Biochemist: The chemical problem here is a mixed surface. One loop of the target displays a phenylalanine beside a tryptophan, and the neighbouring strands carry greasy side chains interspersed with asparagines and charged residues. A binder has to cover the aromatics without leaving the polar groups unsatisfied. The target is a bacterial PhnB-like domain-containing protein, and the binder is a 75-residue minibinder made of three helices.

Target sequence: MRITPHLSFDGKCEEAFLEYQRILGGKIATMLKYGDSPMAKEVAPDSHNRIIHATLQINDFTLAGADTLHGDYKKPQGVFVILNFPEQLVAKKIFDSLSVGGEVYLPFEETFWSAGYAILVDRFGVPWKINCD
Starting binder sequence: GYENWTAPQLIAEFRRLADEFLAALRRGDSEAAARLQAELRRIAPHFLYVPAEYDPEVIALQQEKMDEYRRIMAQ

Predicted structure:
Amino acid sequence: MRITPHLSFDGKCEEAFLEYQRILGGKIATMLKYGDSPMAKEVAPDSHNRIIHATLQINDFTLAGADTLHGDYKKPQGVFVILNFPEQLVAKKIFDSLSVGGEVYLPFEETFWSAGYAILVDRFGVPWKINCD
Amino acid sequence: GYENWTAPQLIAEFRRLADEFLAALRRGDSEAAARLQAELRRIAPHFLYVPAEYDPEVIALQQEKMDEYRRIMAQ
Repeated sequence: MRITPHLSFDGKCEEAFLEYQRILGGKIATMLKYGDSPMAKEVAPDSHNRIIHATLQINDFTLAGADTLHGDYKKPQGVFVILNFPEQLVAKKIFDSLSVGGEVYLPFEETFWSAGYAILVDRFGVPWKINCD
Repeated sequence: GYENWTAPQLIAEFRRLADEFLAALRRGDSEAAARLQAELRRIAPHFLYVPAEYDPEVIALQQEKMDEYRRIMAQ
């Protein structure tokens, strides 16, 4: 059994997945546009560059995502993608990169109770928690 | 452990431990501070698993206690 998070975007899926690959590493295994899919004739031409299906494989984990069609996007609520790192400097670097242009709710920082814990929403609307043990 | 604790219980206990830790630092009681810090490190990971509706309260609490800590360390 495998579990794969599926992230929704409003036209930013390709940009987001390229950025996640740059930040987190791994390989983009799928990046399929509506215009190159069986749905091409079912959607308006201005949706053809939207992503119907994308996957990023990081070791044994996969993130999946897609763009919604125009007017259907809703910002994710009540969920977080949690990143756990054993190394504080690695976690800090990932946090700094994901937070660019986003909203930081709790900055990544060593405290007297933790090696690091942060909460943010990135510039694509994806909510993250970053933890260092 | 803390596995069966509610979010309000975890928040109340974290505040109590943090306040005692900061008080121990102010009086120079290194042994008490070390013991309290160890307990804080055991409870804090449980905040990953509380319902997200508590995140604003957890964030505010943690920022408050870190601000107090910084003021002590700046003296």

Structural biologist: None of this is measured: the structures are models, and each effect on binding is a computed judgement from how a structure prediction model scored the interface. In the starting model, the binder's F21, L22, L40 and Y69 surround the target's F112, while F14, R41, A44, Q62 and M66 touch its W113. L48 and I59 cover the strands. At the edges, D55 pairs with the target's K129 and R70 with its E109.

Biochemist: Take L40H+R41S+A52L first. Positions 40 and 41 are on helix 2, and 52 is on helix 3. What happens?

Structural biologist: The modelled interaction gets far weaker, so the starting design remains the working design. L40 had been against the target's F112, R41 against W113, and A52 only grazed F80. With all three changed, the model settles on no reliable placement, so there are no new contacts to interpret. Losing a greasy side chain at 40 may contribute, but the step can't separate the three.

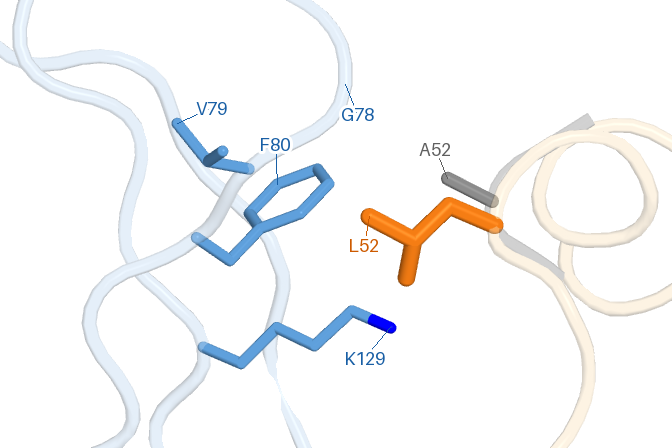
A52L beside the target's G78, V79, F80 and K129, with the old side chain in gray, the new one in orange and the target's residues in blue. These views use one predicted model apiece and draw its polar contacts as dashes; a bond that most other predictions lack is treated as absent in the text.

Biochemist: Next is a single substitution in the middle of helix 3, Q62F. Does an aromatic ring do better or worse than an amide there?

Structural biologist: It ranks better, and Q62F is carried forward. Q62 touched only the target's W113; F62 keeps that contact and adds Y117. The likely reason is that a large nonpolar ring suits a spot between two aromatic residues better than a polar amide does.

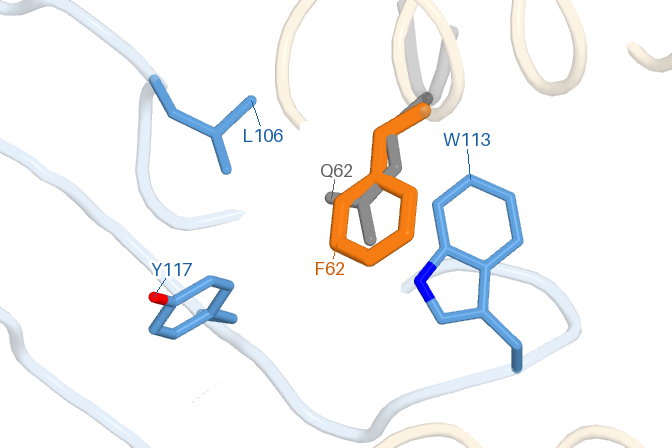
Q62F beside the target's L106, W113 and Y117.

Biochemist: Now L40D+I59F+F62L, which puts an acid on helix 2 and reshapes two greasy positions on helix 3.

Structural biologist: That ranks far worse, and the working design keeps L40, I59 and F62. D40 still reaches the target's F112 and W113, but F59 loses L106, which L62 picks up. Elsewhere, L22 and M66 let go of F112, and M66 also leaves W113. A charged group against two aromatics is a plausible culprit, though the blame is shared among three changes.

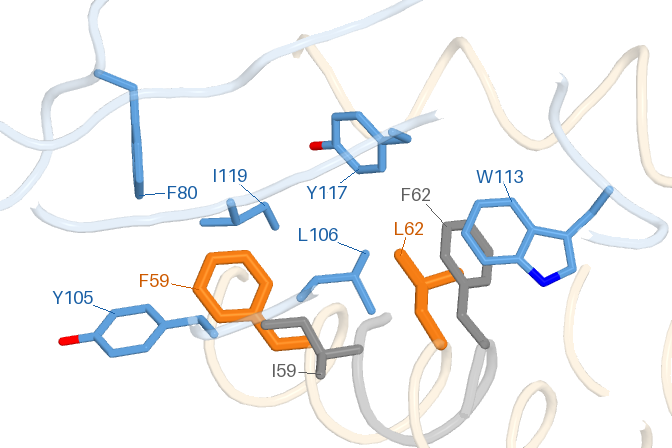
F62L and I59F beside the target's F80, Y105, L106, W113, Y117 and I119.

Biochemist: What about R41K alone, one positive side chain for another?

Structural biologist: It makes almost no difference, so R41 stays. K41 maintains the contact with the target's W113, although L40 loses its own. Keeping the length and positive charge probably explains the tie.

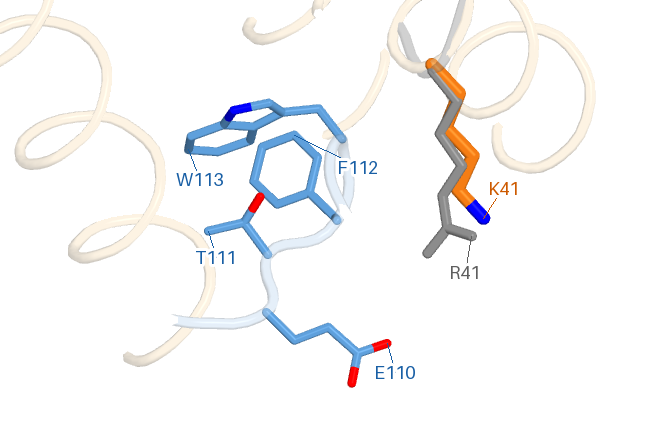
R41K beside the target's E110, T111, F112 and W113.

Biochemist: Then F21M+Q63D+R70Q, with one change on helix 1 and two on helix 3.

Structural biologist: The modelled interaction gets weaker, and none of the three is kept. M21 still touches the target's F112. D63 gives up a marginal contact with Y105 and L106, and Q70 loses the salt bridge that R70 made with E109. New contacts from Q37 to F112 and from F62 to L106 don't compensate. The lost charge pairing is a reasonable suspect, but this step doesn't isolate it.

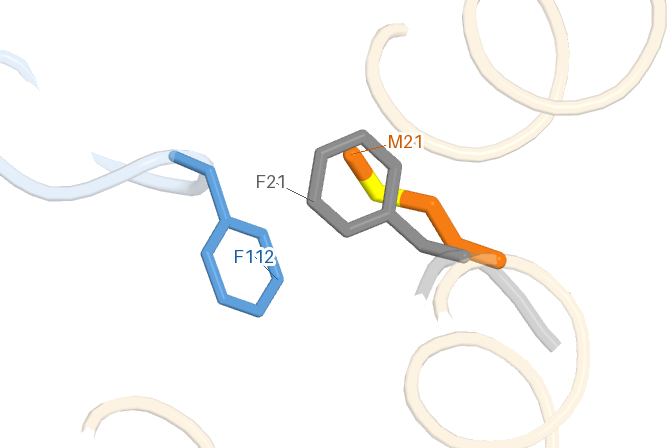
F21M beside the target's F112.

Biochemist: F14Y+R41I+D55Y touches all three helices. How does it fare?

Structural biologist: Far worse, so the working design is unchanged. F14 and R41 had both been on the target's W113, and D55 had paired with K129. The model no longer places the binder reliably, which leaves no contacts to compare. Two charged side chains disappear at once, which may matter, but the three effects can't be untangled.

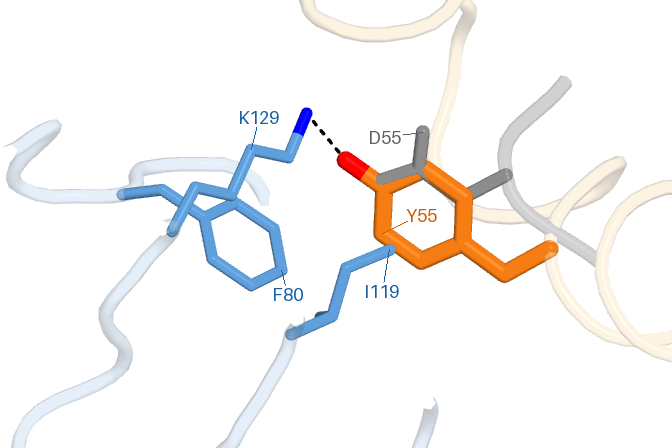
D55Y beside the target's F80, I119 and K129.

Biochemist: L48K is a single change near the end of helix 2, close to both greasy and polar target residues. Does a lysine find partners?

Structural biologist: It does, yet it ranks worse, and L48 stays. K48 gains a hydrogen bond to the target's N84 and a salt bridge with D133, and it still touches Y117 and N131. What it loses is I82. The prediction suggests that greasy contact is worth more here than the new polar ones.

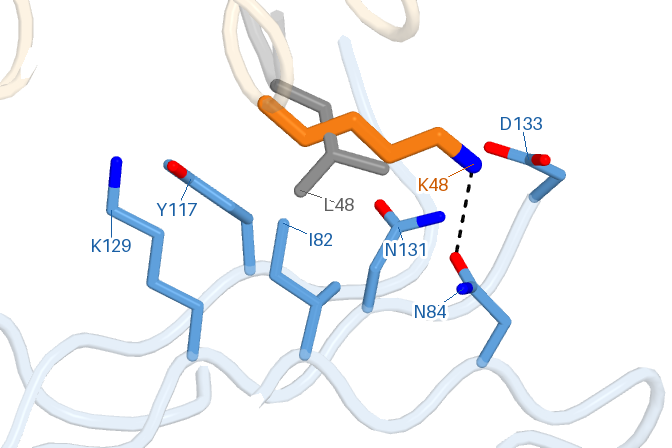
L48K beside the target's I82, N84, Y117, K129, N131 and D133.

Biochemist: Consider F21S+R41K+F62L, one substitution per helix.

Structural biologist: The modelled interaction gets far weaker, and all three are dropped. S21 only brushes the target's F112, where F21 had lain firmly against it. K41 and L62 keep their contacts, while Q37 swaps its hydrogen bond to F112's backbone for a looser contact with that residue. Since R41K alone was neutral, the damage more likely comes from losing one or both phenylalanine rings.

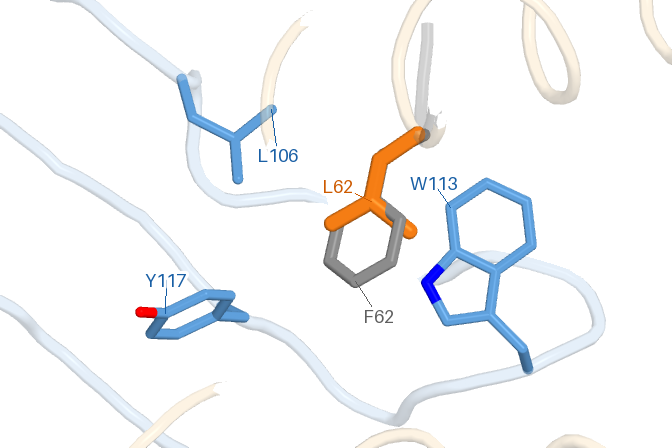
F62L beside the target's L106, W113 and Y117.

Biochemist: R70F, on its own, replaces a charge with a ring late in helix 3.

Structural biologist: This ranks worse, so R70 is retained. R70 held a salt bridge with the target's E109, and F70 has no lasting contact with the target at all. A phenylalanine can't pair with an acid, which fits the drop.

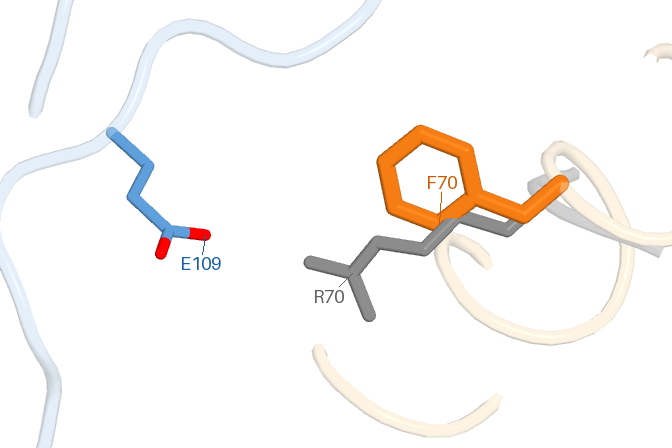
R70F beside the target's E109.

Biochemist: Back to position 41 with R41Y. Tyrosine is large and could lie against a tryptophan.

Structural biologist: It does touch the target's W113, as R41 did, but the design ranks far worse and R41 stays. The contacts alone don't explain so large a fall. The missing positive charge is a plausible reason, given that lysine was tolerated here.

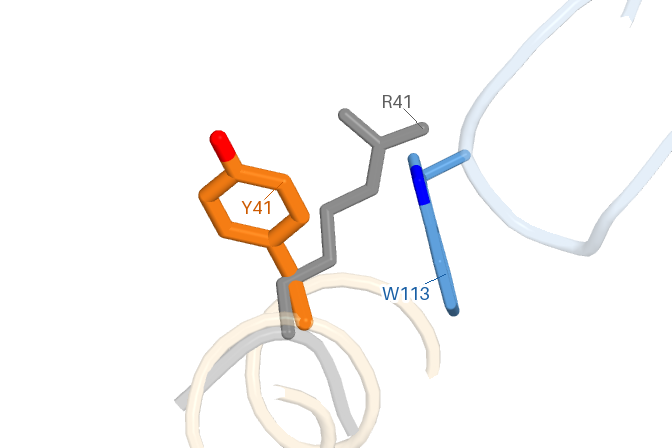
R41Y beside the target's W113, with the old binder laid onto the new pose.

Biochemist: And its neighbour, L40Y, also alone?

Structural biologist: The modelled interaction again gets far weaker, and L40 is kept. Y40 still contacts the target's F112 and W113, but M66 on helix 3 loses F112. Perhaps the larger, more polar side chain fits poorly in a space that leucine fills.

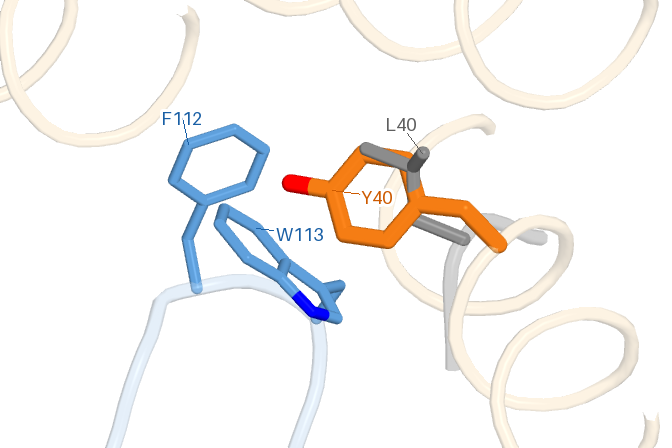
L40Y beside the target's F112 and W113.

Biochemist: A44S+F47L+L48V alters three positions along the second half of helix 2.

Structural biologist: It ranks better, and all three join Q62F in the working design. S44 keeps A44's contact with the target's W113 and adds a hydrogen bond to that residue's backbone. L47, like F47, only skims Y117. V48 retains I82, Y117 and N131, and its own backbone now hydrogen-bonds to K129. Y49, though unchanged, gains I82 and a hydrogen bond to N84. Small side chains that leave room for polar contacts may be the benefit, but the credit belongs to the trio.

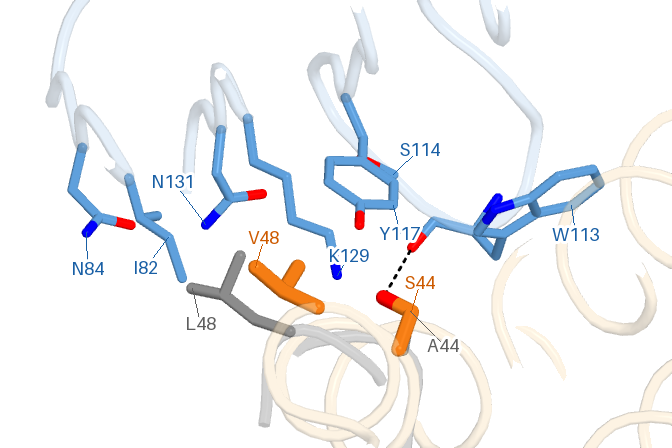
L48V and A44S beside the target's I82, N84, W113, S114, Y117, K129 and N131.

Biochemist: From that new working design, try Q37L+M66Y+Y69W, all around the aromatic loop.

Structural biologist: That ranks far worse, and none is adopted. L37 touches the target's F112 but can't make the hydrogen bond Q37 made to its backbone. Y66 bonds to E109 yet loses F112, and R70's salt bridge with E109 disappears. W69 still reaches F112. Lost polar pairing is one likely factor among three changes.

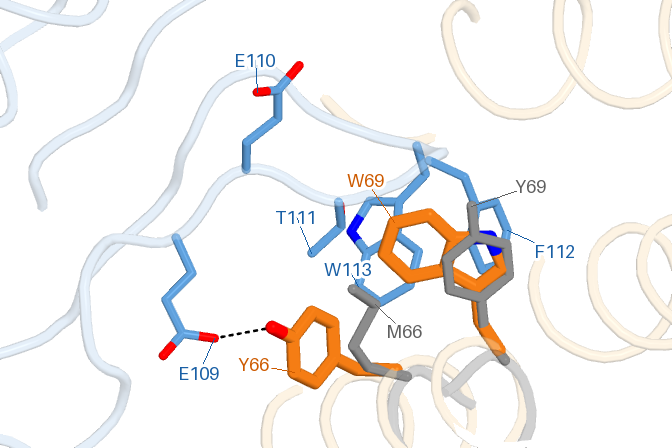
M66Y and Y69W beside the target's E109, E110, T111, F112 and W113.

Biochemist: Y49R, by itself, tests the tyrosine that has just gained contacts.

Structural biologist: The modelled interaction gets weaker, so Y49 remains. R49 has no stable contact with the target, losing both I82 and the hydrogen bond to N84. Next door, V48 also loses I82 and its backbone bond to K129. Tyrosine probably suits the spot because it offers both a greasy ring and a polar group.

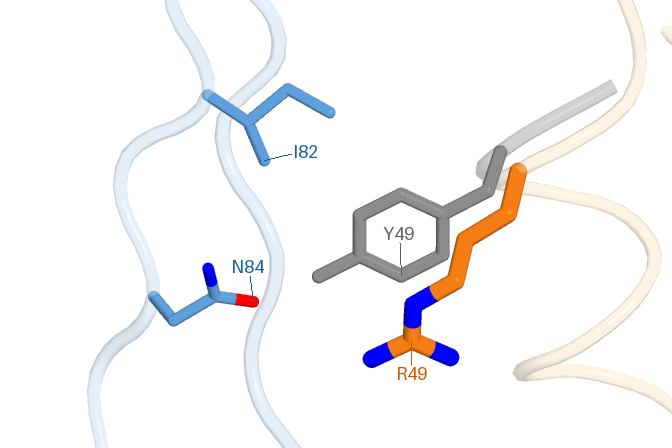
Y49R beside the target's I82 and N84.

Biochemist: L40E+V48I+K65W combines an acid, a slightly larger greasy side chain and a big aromatic.

Structural biologist: It ranks far worse, and the working design holds. I48 reproduces every contact of V48, and W65 gains the target's F112 and W113, which K65 barely met. E40 stays near both aromatics, while Y49 loses its bond to N84. The acid facing greasy rings is again a fair suspect, though not an isolated one.

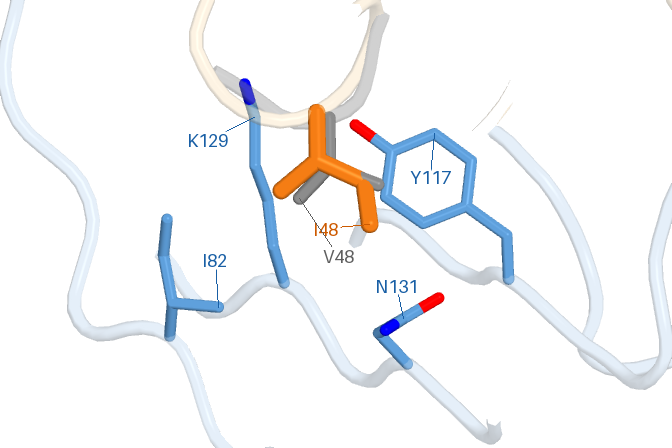
V48I beside the target's I82, Y117, K129 and N131.

Biochemist: F21L+Y49S+Y69I removes an aromatic ring from each helix. Is the greasy character of leucine and isoleucine enough?

Structural biologist: Not by this prediction: it ranks far worse, and all three rings stay. L21 and I69 still touch the target's F112, but A18, L22 and L40 lose it, and S49 reaches neither I82 nor N84. Fewer rings around F112 may weaken the cluster, with the loss at 49 adding to it.

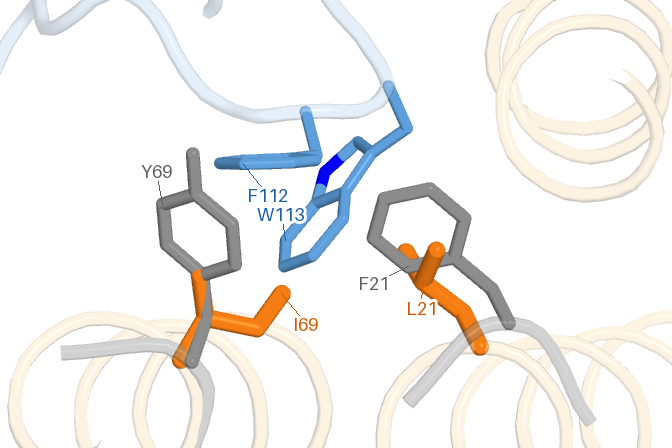
Y69I and F21L beside the target's F112 and W113.

Biochemist: Now R41K once more, this time with the changed helix 2 around it.

Structural biologist: The result is level with the working design, so R41 stays. K41 keeps the target's W113, while L40 loses W113 and V48 loses N131. As before, a long, positively charged side chain appears to be what counts.

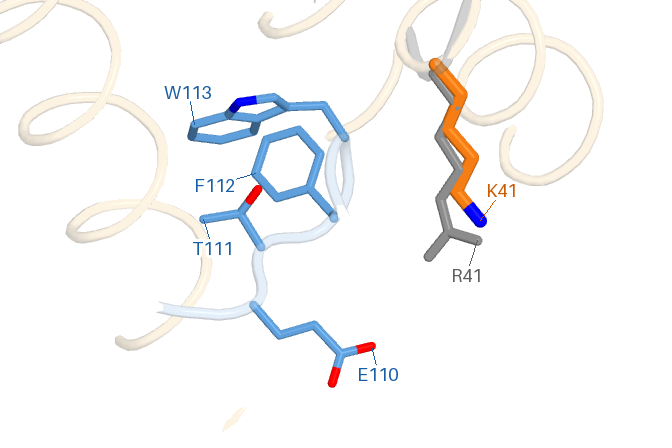
R41K beside the target's E110, T111, F112 and W113.

Biochemist: Which design comes out best overall?

Structural biologist: The starting design plus Q62F, A44S, F47L and L48V. It ranks far better than the start, and its modelled interface is confident, but whether it binds is unknown.

Best design sequence: GYENWTAPQLIAEFRRLADEFLAALRRGDSEAAARLQAELRRISPHLVYVPAEYDPEVIALFQEKMDEYRRIMAQ

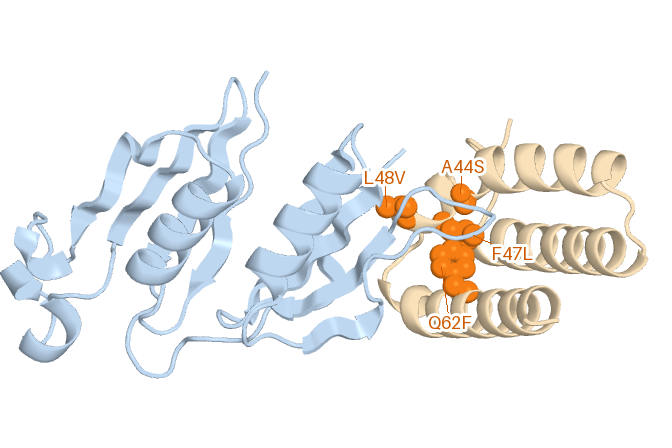
The whole complex, with the target in pale blue, the binder in pale orange and the side chains that differ from the start as orange spheres.

Biochemist: So what does this target want from a binder?

Structural biologist: The predictions favor a greasy, largely aromatic cluster around the target's F112 and W113. Position 62 wants phenylalanine: it beat glutamine alone, and leucine appeared only in losing combinations. Position 40 wants leucine, since tyrosine failed alone and histidine, aspartate and glutamate failed in company. The rings at 21 and 69 look worth keeping, though they were only changed alongside other positions.

Biochemist: And the polar positions?

Structural biologist: Position 41 favors a long, positive side chain, arginine or lysine; tyrosine there is costly. Arginine at 70 should stay to pair with E109. D55 opposite K129 and Q37 at F112's backbone look useful, with less certainty. Against the strands, position 48 favors a greasy side chain over lysine, and 49 favors tyrosine over arginine. Serine at 44 and valine at 48 are supported only as part of their trio. What to avoid is an acid facing the aromatics, a lost charge pair at the edge, or the assumption that a new contact always means a better predicted interface.